The target is a serine/threonine protein phosphatase from Arthrobacter.

Target sequence: MVTPLPAQNTFDHLRSSDGEHVGYINLTQDGRFVPFDLLHRQRAEPMDLDEAENLLDELGLRMFTEDWWLIRDGQQEKVLICEIRRDSISVARAMPGTIAKSVDLTETIDLPLPTDRLVQTGQSA

Starting nanobody binder, numbered sequentially along the chain: QVQLVESGGALVQPGGSLRLSCAASGFTFDIIFARWYRQAPGKEREWVAGMYDLINLISYEDSVKGRFTISRDDARNTVYLQMNSLKPEDTAVYYCNVYAGRSYWGQGTQVTVSS

Predicted structure:
Amino acid sequence: MVTPLPAQNTFDHLRSSDGEHVGYINLTQDGRFVPFDLLHRQRAEPMDLDEAENLLDELGLRMFTEDWWLIRDGQQEKVLICEIRRDSISVARAMPGTIAKSVDLTETIDLPLPTDRLVQTGQSA
Amino acid sequence: QVQLVESGGALVQPGGSLRLSCAASGFTFDIIFARWYRQAPGKEREWVAGMYDLINLISYEDSVKGRFTISRDDARNTVYLQMNSLKPEDTAVYYCNVYAGRSYWGQGTQVTVSS
């Protein structure tokens, strides 16, 4: 299920509007393009360049506004994305009674990328 | 700050030749690949040629194979399209497209093939 980014001919994609890194594009041997998001997940089958760029420009915005859940000990915990690095992601969980009230610490959890421990929309279809 | 400037478009007779140039400046990322597109009046823009150095691929739309040649001068940051044996159906505005972290497009240069 979880596969790494292709090792060759994969390059950063920067969003056209502001130059922010929003994903990766793999150039296939037949000159087509495969979009991958910042979590290294393949988002579509091979396509034309403009389609891959538009897809990532749009998806990149959604990653920061969507709900994420961390799978831990067979349960899902709602988490906030704190930082996305090339090969890892840091998330913070909401702790009962301390969310937004604690100025000292939000516990962060680092995950390597790609990961199947981080899901969207929880258990609903 | 980033600019792509096409030049070389002209009016030529059928059977003639033109070389289009696309000069790139202001880029902070390396140009990963370069492509040429064209758009004839009343038609959608279409891909013409692509140069993908990382995979050792140069490819052309079928109707221009053997007549058009894409090339690149890294020292001058310039992409070329050599067009030979021009036909009236090659009449279009030609656009340079480069990928350097994202797509960049030129403003286009007009090629008209008419007797």
């Amino acid at each position: 299920m979880v596969t790494p980014l292709p090792a060759q001919n994969t390059f950063d994609h920067l969003r056209s509007s502001d130059g922010e890194h929003v994903g990766y594009i793999n150039l296939t041997q037949d000159g087509r393009f495969v979009p991958f998001d910042l979590l290294h997940r393949q988002r579509a089958e091979p396509m034309d360049l403009d389609e891959a760029e538009n897809l990532l420009d749009e998806l990149g915005l959604r990653m920061f506004t969507e709900d994420w859940w961390l799978i831990r000990d067979g349960q899902q915990e709602k988490v906030l994305i704190c930082e996305i690095r090339r090969d890892s992601i840091s998330v913070a969980r909401a702790m009962p009674g301390t969310i937004a009230k604690s100025v000292d610490l939000t516990e962060t959890i680092d995950l390597p990328l790609p990961t199947d421990r981080l899901v969207q929309t929880g258990q609903s279809a | 700050q980033v600019q792509l400037v096409e030049s070389g478009g002209a009016l030529v007779q059928p059977g003639g030749s033109l070389r289009l140039s696309c000069a790139a400046s202001g880029f902070t990322f390396d140009i990963i690949f370069a492509r040429w597109y064209r758009q004839a009046p009343g038609k959608e823009r279409e891909w013409v040629a692509g140069m993908y150095d990382l995979i050792n691929l140069i490819s052309y739309e079928d109707s221009v194979k053997g007549r058009f040649t894409i090339s690149r001068d890294d020292a001058r940051n310039t992409v070329y399209l050599q067009m030979n044996s021009l036909k009236p159906e090659d009449t279009a505005v030609y656009y340079c497209n480069v990928y350097a972290g994202r797509s960049y497009w030129g403003q286009g240069t007009q090629v008209t093939v008419s007797s």

Every structure described here is a computed model, and every binding outcome is a prediction rather than a measurement.

Step 1. How does the starting binder fare with F29I, R35S and Y99W together?

Result: It is far inferior by the score, and the starting design remains the current lead. Before the mutations, binder Tyr99 in CDR3 hydrogen-bonds to target His13 and the Asp12 backbone while resting against Ile25, Leu49 and Glu53. In CDR1, Phe29 lies against target Leu14, and Arg35 grazes target Phe33 and Leu49. The variant cannot be placed reliably on the target, and the loss cannot be assigned to any one mutation.

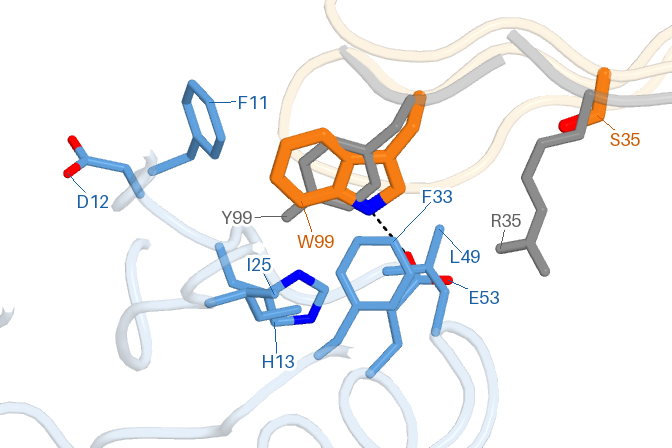
Y99W and R35S, with old side chains in gray, new ones in orange, and target residues including Asp12, His13, Leu49 and Glu53 in blue. Only one of the repeated predictions is pictured each time, with dashes for its possible hydrogen bonds; the text counts only contacts that most of the models share.

Step 2. What happens with I55S, L57F and G101L?

Result: The predicted loss is large, so all three are dropped. In the current lead, Ile55 of CDR2 contacts target Asn9, Leu27 and Gln29, while binder Leu57 only skims the target loop from Gln29 to Gly31. The backbone of binder Gly101 hydrogen-bonds to target His13 and Leu14. Serine would offer less nonpolar surface at position 55, but without a dependable model the three effects cannot be separated.

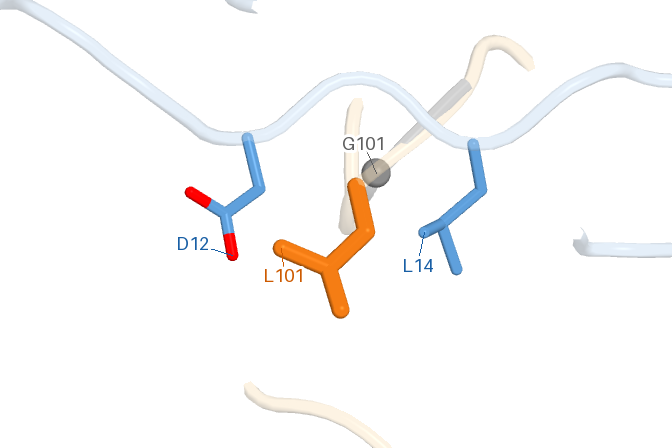
G101L beside target Asp12 and Leu14.

Step 3. What does R102N do in CDR3?

Result: The variant is predicted to bind far worse, and arginine stays. Binder Arg102 rests against Ser16 in a target loop, whereas the asparagine variant has no convincing placement. Asparagine is shorter and uncharged, so reach, charge or both may matter here.

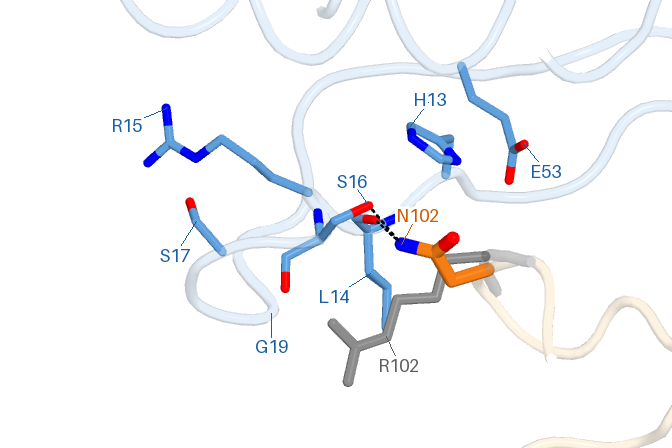
R102N near target His13, Leu14, Arg15 and Ser16.

Step 4. How does R102W compare with the current lead?

Result: This is another large predicted loss, and it is discarded. The contact between binder Arg102 and target Ser16 gives way to a complex too uncertain to interpret. Tryptophan is large but rigid and neutral, which suggests that size alone cannot replace arginine.

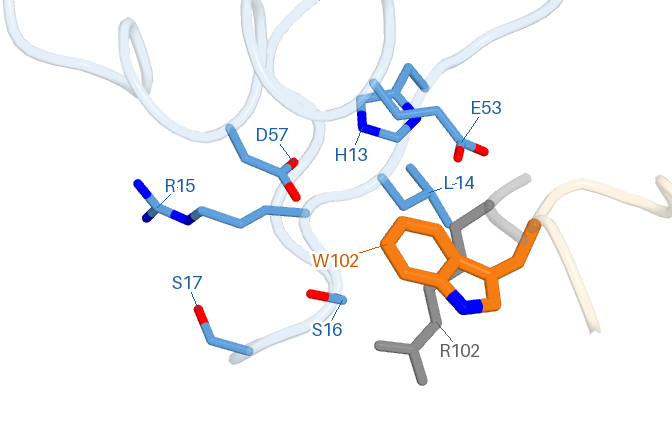
R102W with target Leu14, Arg15, Ser16, Glu53 and Asp57.

Step 5. What follows from R102K?

Result: The score is essentially unchanged, and the current lead keeps Arg102. Where arginine leans on target Ser16, lysine hydrogen-bonds to that residue's backbone and lies against target Leu14. A long, flexible, positively charged side chain appears to be what suits this position, although neither residue shows a salt bridge.

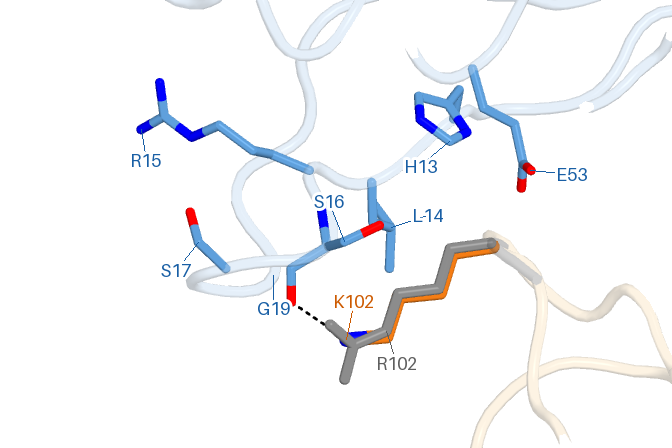
R102K alongside target Leu14, Arg15 and Ser16.

Step 6. What is the effect of F29I on its own?

Result: It brings a predicted gain and becomes the current lead. Binder Phe29 sits against target Leu14, which the smaller Ile29 hardly reaches, so the contacts do not explain the gain. The outcome does suggest that the loss in step 1 involves R35S, Y99W or their combination with F29I.

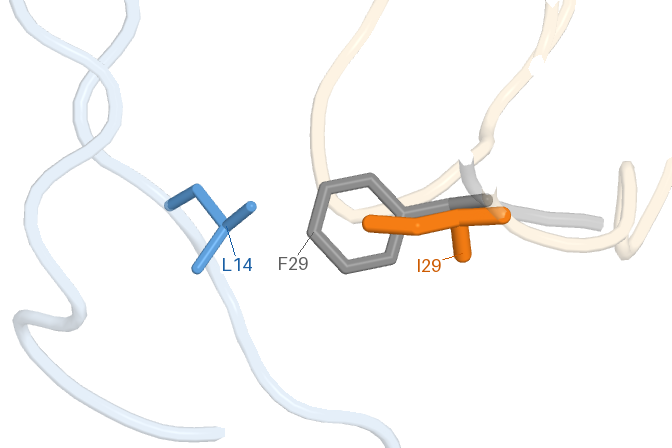
F29I next to target Leu14.

Step 7. How does the current lead respond to I32L, L54I and G101Y?

Result: The modelled interface improves, and all three mutations join F29I in the current lead. Binder positions 32 in CDR1 and 54 in CDR2 contact target Phe11 both before and after. In CDR3, Tyr101 keeps glycine's backbone hydrogen bonds to target His13 and Leu14 and adds packing against Phe11, Asp12 and Leu14, though binder Tyr99 loses its bond to the target Asp12 backbone. Covering this partly nonpolar patch with a ring plausibly helps, but this step alone cannot apportion the credit.

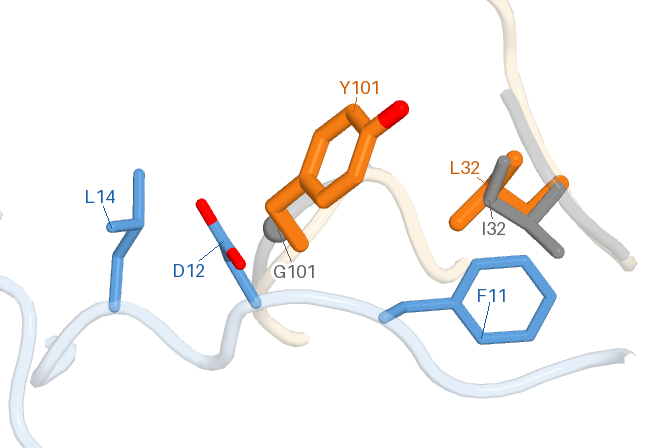
G101Y and I32L with target Phe11, Asp12 and Leu14.

Step 8. What does S103A do to the prediction?

Result: The variant is far inferior by the score and is set aside. Ser103 in CDR3 hydrogen-bonds to Glu53 on a target helix through both its backbone and its side chain, and alanine keeps only the backbone bond. Hydrogen bonds from the binder Tyr101 backbone to target His13, and from binder Arg102 to the target Arg15 backbone, also disappear. The serine hydroxyl may therefore both engage the carboxylate and steady the neighbouring loop.

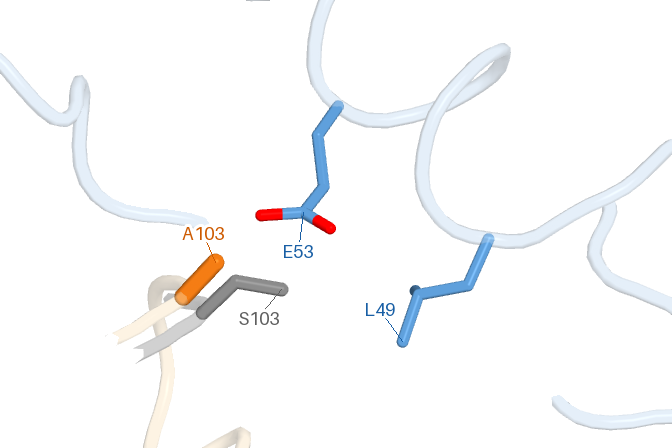
S103A facing target Leu49 and Glu53.

Step 9. How does S103G fare?

Result: It is predicted to bind worse, so serine stays. Glycine also retains the backbone bond to target Glu53 and lacks the side-chain one, while binder Phe33 trades contact with target Leu49 for Phe11. The missing hydroxyl is the likely common cost of both replacements. Glycine's loss is milder than alanine's, perhaps because the neighbouring hydrogen bonds survive.

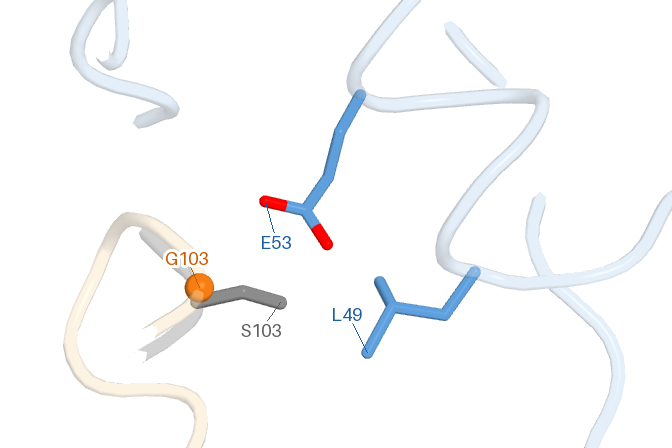
S103G with target Leu49 and Glu53.

Step 10. What comes of R35K in CDR1?

Result: The modelled interface deteriorates sharply, and the mutation is dropped. In the current lead, binder Arg35 lies against target Leu49. Lysine only brushes that residue, while binder Phe33 gains contact with target Phe11. Because the positive charge is preserved, arginine's longer reach or flat guanidinium group may be what counts, though the contact changes are small for so large a loss.

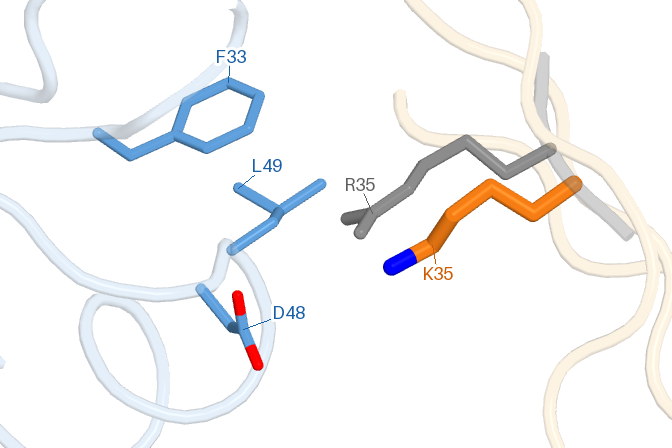
R35K near target Phe33, Asp48 and Leu49.

Step 11. What is the combined effect of L32I, I54H and Y99V?

Result: Together they give a large predicted loss, and none is kept. Binder Leu32 and Ile54 both meet target Phe11 in the current lead, and Tyr99 hydrogen-bonds to target His13 while contacting Leu49 and Glu53. No trustworthy arrangement emerges for the variant. Valine lacks tyrosine's reach and hydroxyl, and histidine is more polar than isoleucine, so several causes are possible.

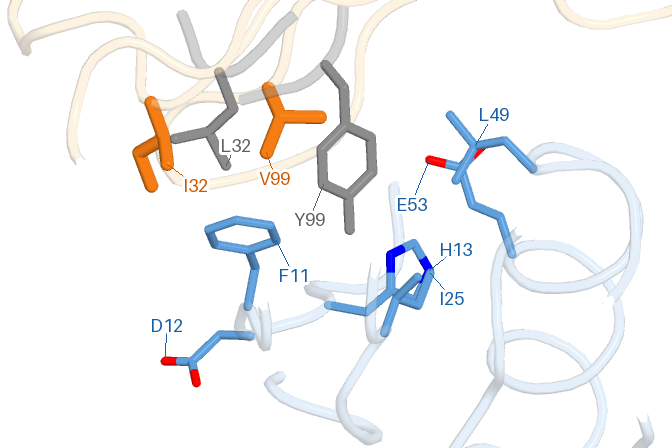
Y99V and L32I among target Phe11, His13, Leu49 and Glu53.

Step 12. What happens when the binder takes F33K?

Result: Predicted binding is far worse, leaving the current lead unchanged. Binder Phe33 in CDR1 nestles against a hydrophobic patch formed by the target's Leu27, Phe33 and Leu49. With lysine, the model settles on no reliable binding mode. A likely reason is the cost of removing an aromatic ring and placing a charge among nonpolar side chains.

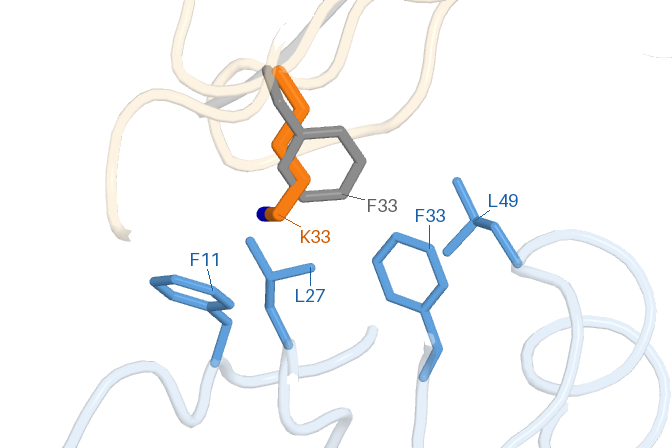
F33K, with the variant laid onto the earlier design's pose, beside target Phe11, Leu27, Phe33 and Leu49.

Step 13. What does Y101G do with Leu32 and Ile54 still in the binder?

Result: The reversion is inferior by the score, so Tyr101 remains. Glycine preserves the backbone hydrogen bonds to target His13 and Leu14 but gives up the packing on Phe11, Asp12 and Leu14. Binder Tyr99 regains its bond to the target Asp12 backbone, and binder Arg102 its packing against target Ser16, without making up the difference. This isolates one mutation from step 7 and supports a contribution from the tyrosine side chain.

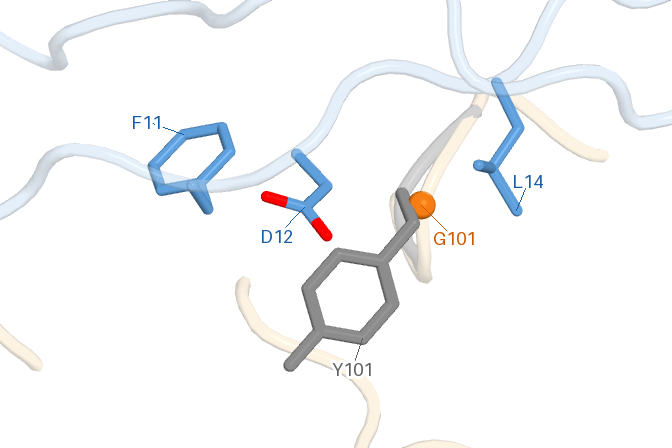
Y101G beside target Phe11, Asp12 and Leu14.

Step 14. How does Y52F in CDR2 compare?

Result: The prediction is about level, and Tyr52 is retained. Tyrosine contacts target Leu27, whereas phenylalanine contacts target Phe33. Elsewhere, binder Phe33 picks up target Phe11, and binder framework residue Tyr37 hydrogen-bonds to target Asp50. The hydroxyl at position 52 seems dispensable, since either ring can find a nonpolar partner.

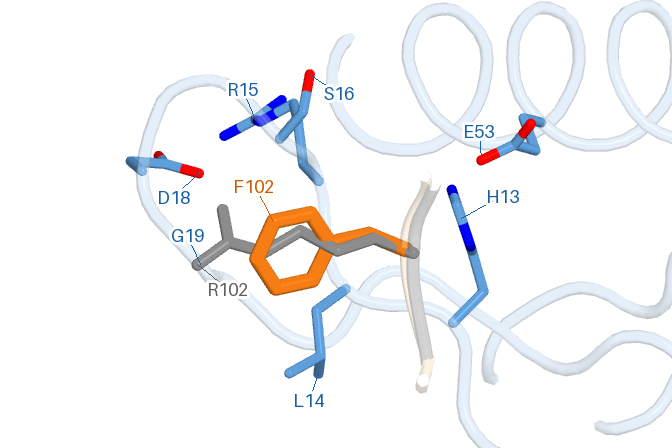
Y52F with target Leu27, Gly31 and Phe33.

Step 15. What is the outcome of R102F?

Result: A large predicted loss rules it out. In the current lead, binder Arg102 lies along target Leu14 and hydrogen-bonds to the backbone of Arg15 and Ser16. The phenylalanine variant cannot be positioned with confidence, and its ring could not donate such bonds. Of the replacements tried here, only lysine holds the score, again pointing to length and flexibility combined with positive charge.

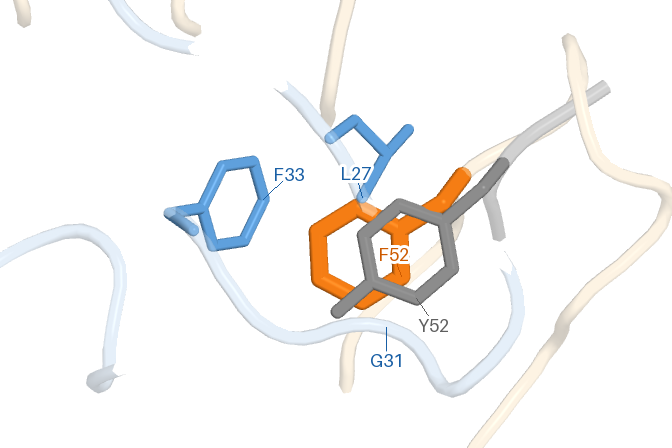
R102F near target Leu14, Arg15, Ser16 and Asp18.

Step 16. What does Y99E do?

Result: The variant is predicted to bind far worse and is not carried forward. Binder Tyr99 links target His13, through a hydrogen bond, with the helix bearing Leu49 and Glu53. Glutamate yields no credible complex. It removes the ring and would put a negative charge near target Glu53, so lost packing and repulsion are both plausible causes.

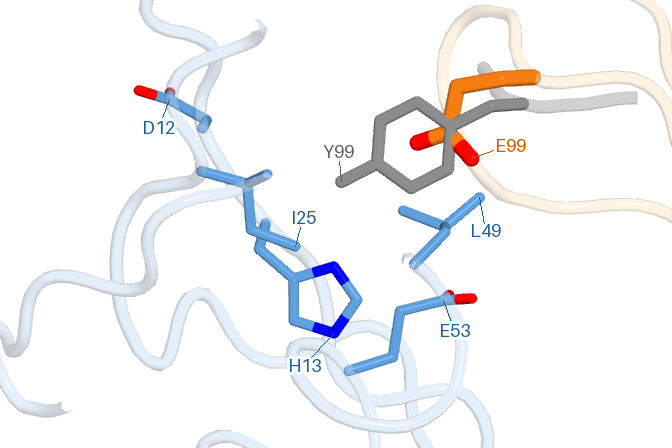
Y99E, with the variant laid onto the earlier design's pose, among target His13, Ile25, Leu49 and Glu53.

Step 17. How does the binder fare with R35I?

Result: It is far inferior by the score, and Arg35 stays. Isoleucine keeps arginine's contact with target Leu49 and adds target Phe33. Binder Arg45 also gains a salt bridge to target Asp50, and binder Tyr52 meets target Gly31. However, binder Tyr99 now touches target Phe11 and loses its His13 hydrogen bond and its packing on Leu49 and Glu53. That disruption may outweigh the additions. Taken with step 10, this suggests that neither charge nor nonpolar contact alone replaces arginine.

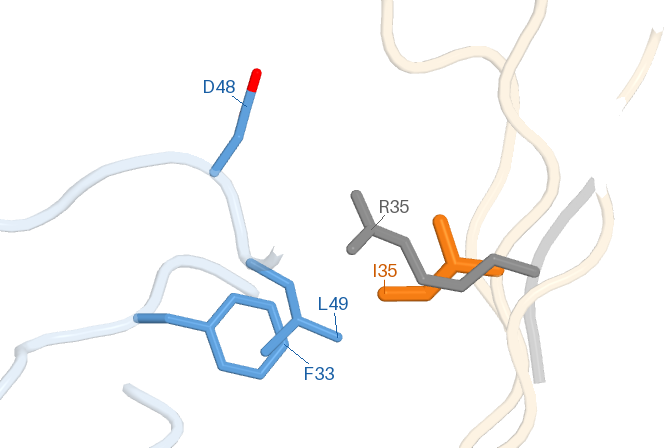
R35I with target Phe33, Asp48 and Leu49.

Step 18. What follows from N97K in CDR3?

Result: The variant is superior by the score and becomes the current lead. Binder Asn97 scarcely reaches target Leu49, while Lys97 forms salt bridges with target Asp50 and Glu53. Target Asp50 also gains a salt bridge from binder Arg35 and a hydrogen bond from binder Tyr37, and binder Phe33 adds contact with target Phe11. In exchange, binder Tyr52 leaves target Leu27, and binder Arg102 loses its bond to the target Arg15 backbone. The gain probably reflects a better charge match with the acidic helix.

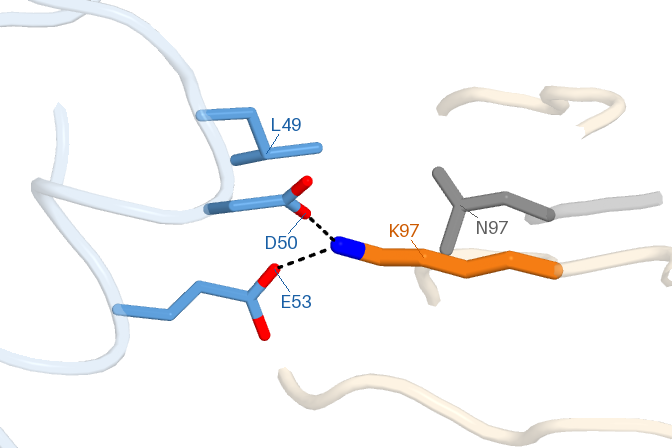
N97K facing target Leu49, Asp50 and Glu53.

The best design overall carries F29I, I32L, L54I, N97K and G101Y. It is predicted to bind far better than the starting nanobody, and its interface is modelled with confidence.

Final sequence: QVQLVESGGALVQPGGSLRLSCAASGFTIDILFARWYRQAPGKEREWVAGMYDIINLISYEDSVKGRFTISRDDARNTVYLQMNSLKPEDTAVYYCKVYAYRSYWGQGTQVTVSS

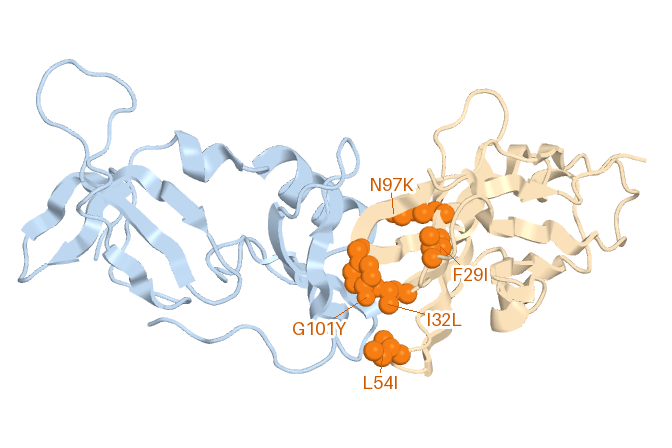
The whole final complex, with the target in pale blue, the binder in pale orange, and side chains that differ from the start as orange spheres.

Against this target, the predictions favor positive charges and hydrogen-bond donors around the acidic helix. Binder Lys97 pairs with target Asp50 and Glu53, and binder Arg35 with target Asp48 and Asp50. The hydroxyls of binder Tyr37 and Ser103 bond to target Asp50 and Glu53, respectively.

Over the target's strands, they favor aromatic and aliphatic side chains. Binder Phe33 covers target Phe11, Leu27 and Phe33, supported by binder Leu32, Ile54, Ile55 and either tyrosine or phenylalanine at position 52. In CDR3, Tyr99 spans target His13 and the helix, while Tyr101 covers target Phe11, Asp12 and Leu14 and pairs its backbone with that of Leu14. Binder position 102 does best with arginine or lysine reaching the target Ser16 backbone. Isoleucine is preferred to phenylalanine at binder position 29, for reasons the contacts leave unclear.

The binder changes to avoid, by these predictions, are lysine at 33, glutamate at 99, glycine at 101, asparagine or an aromatic ring at 102, and removal of the hydroxyl at 103. Arg35 is best left in place, since both a conservative swap to lysine and an isoleucine that makes new contacts bring large predicted losses.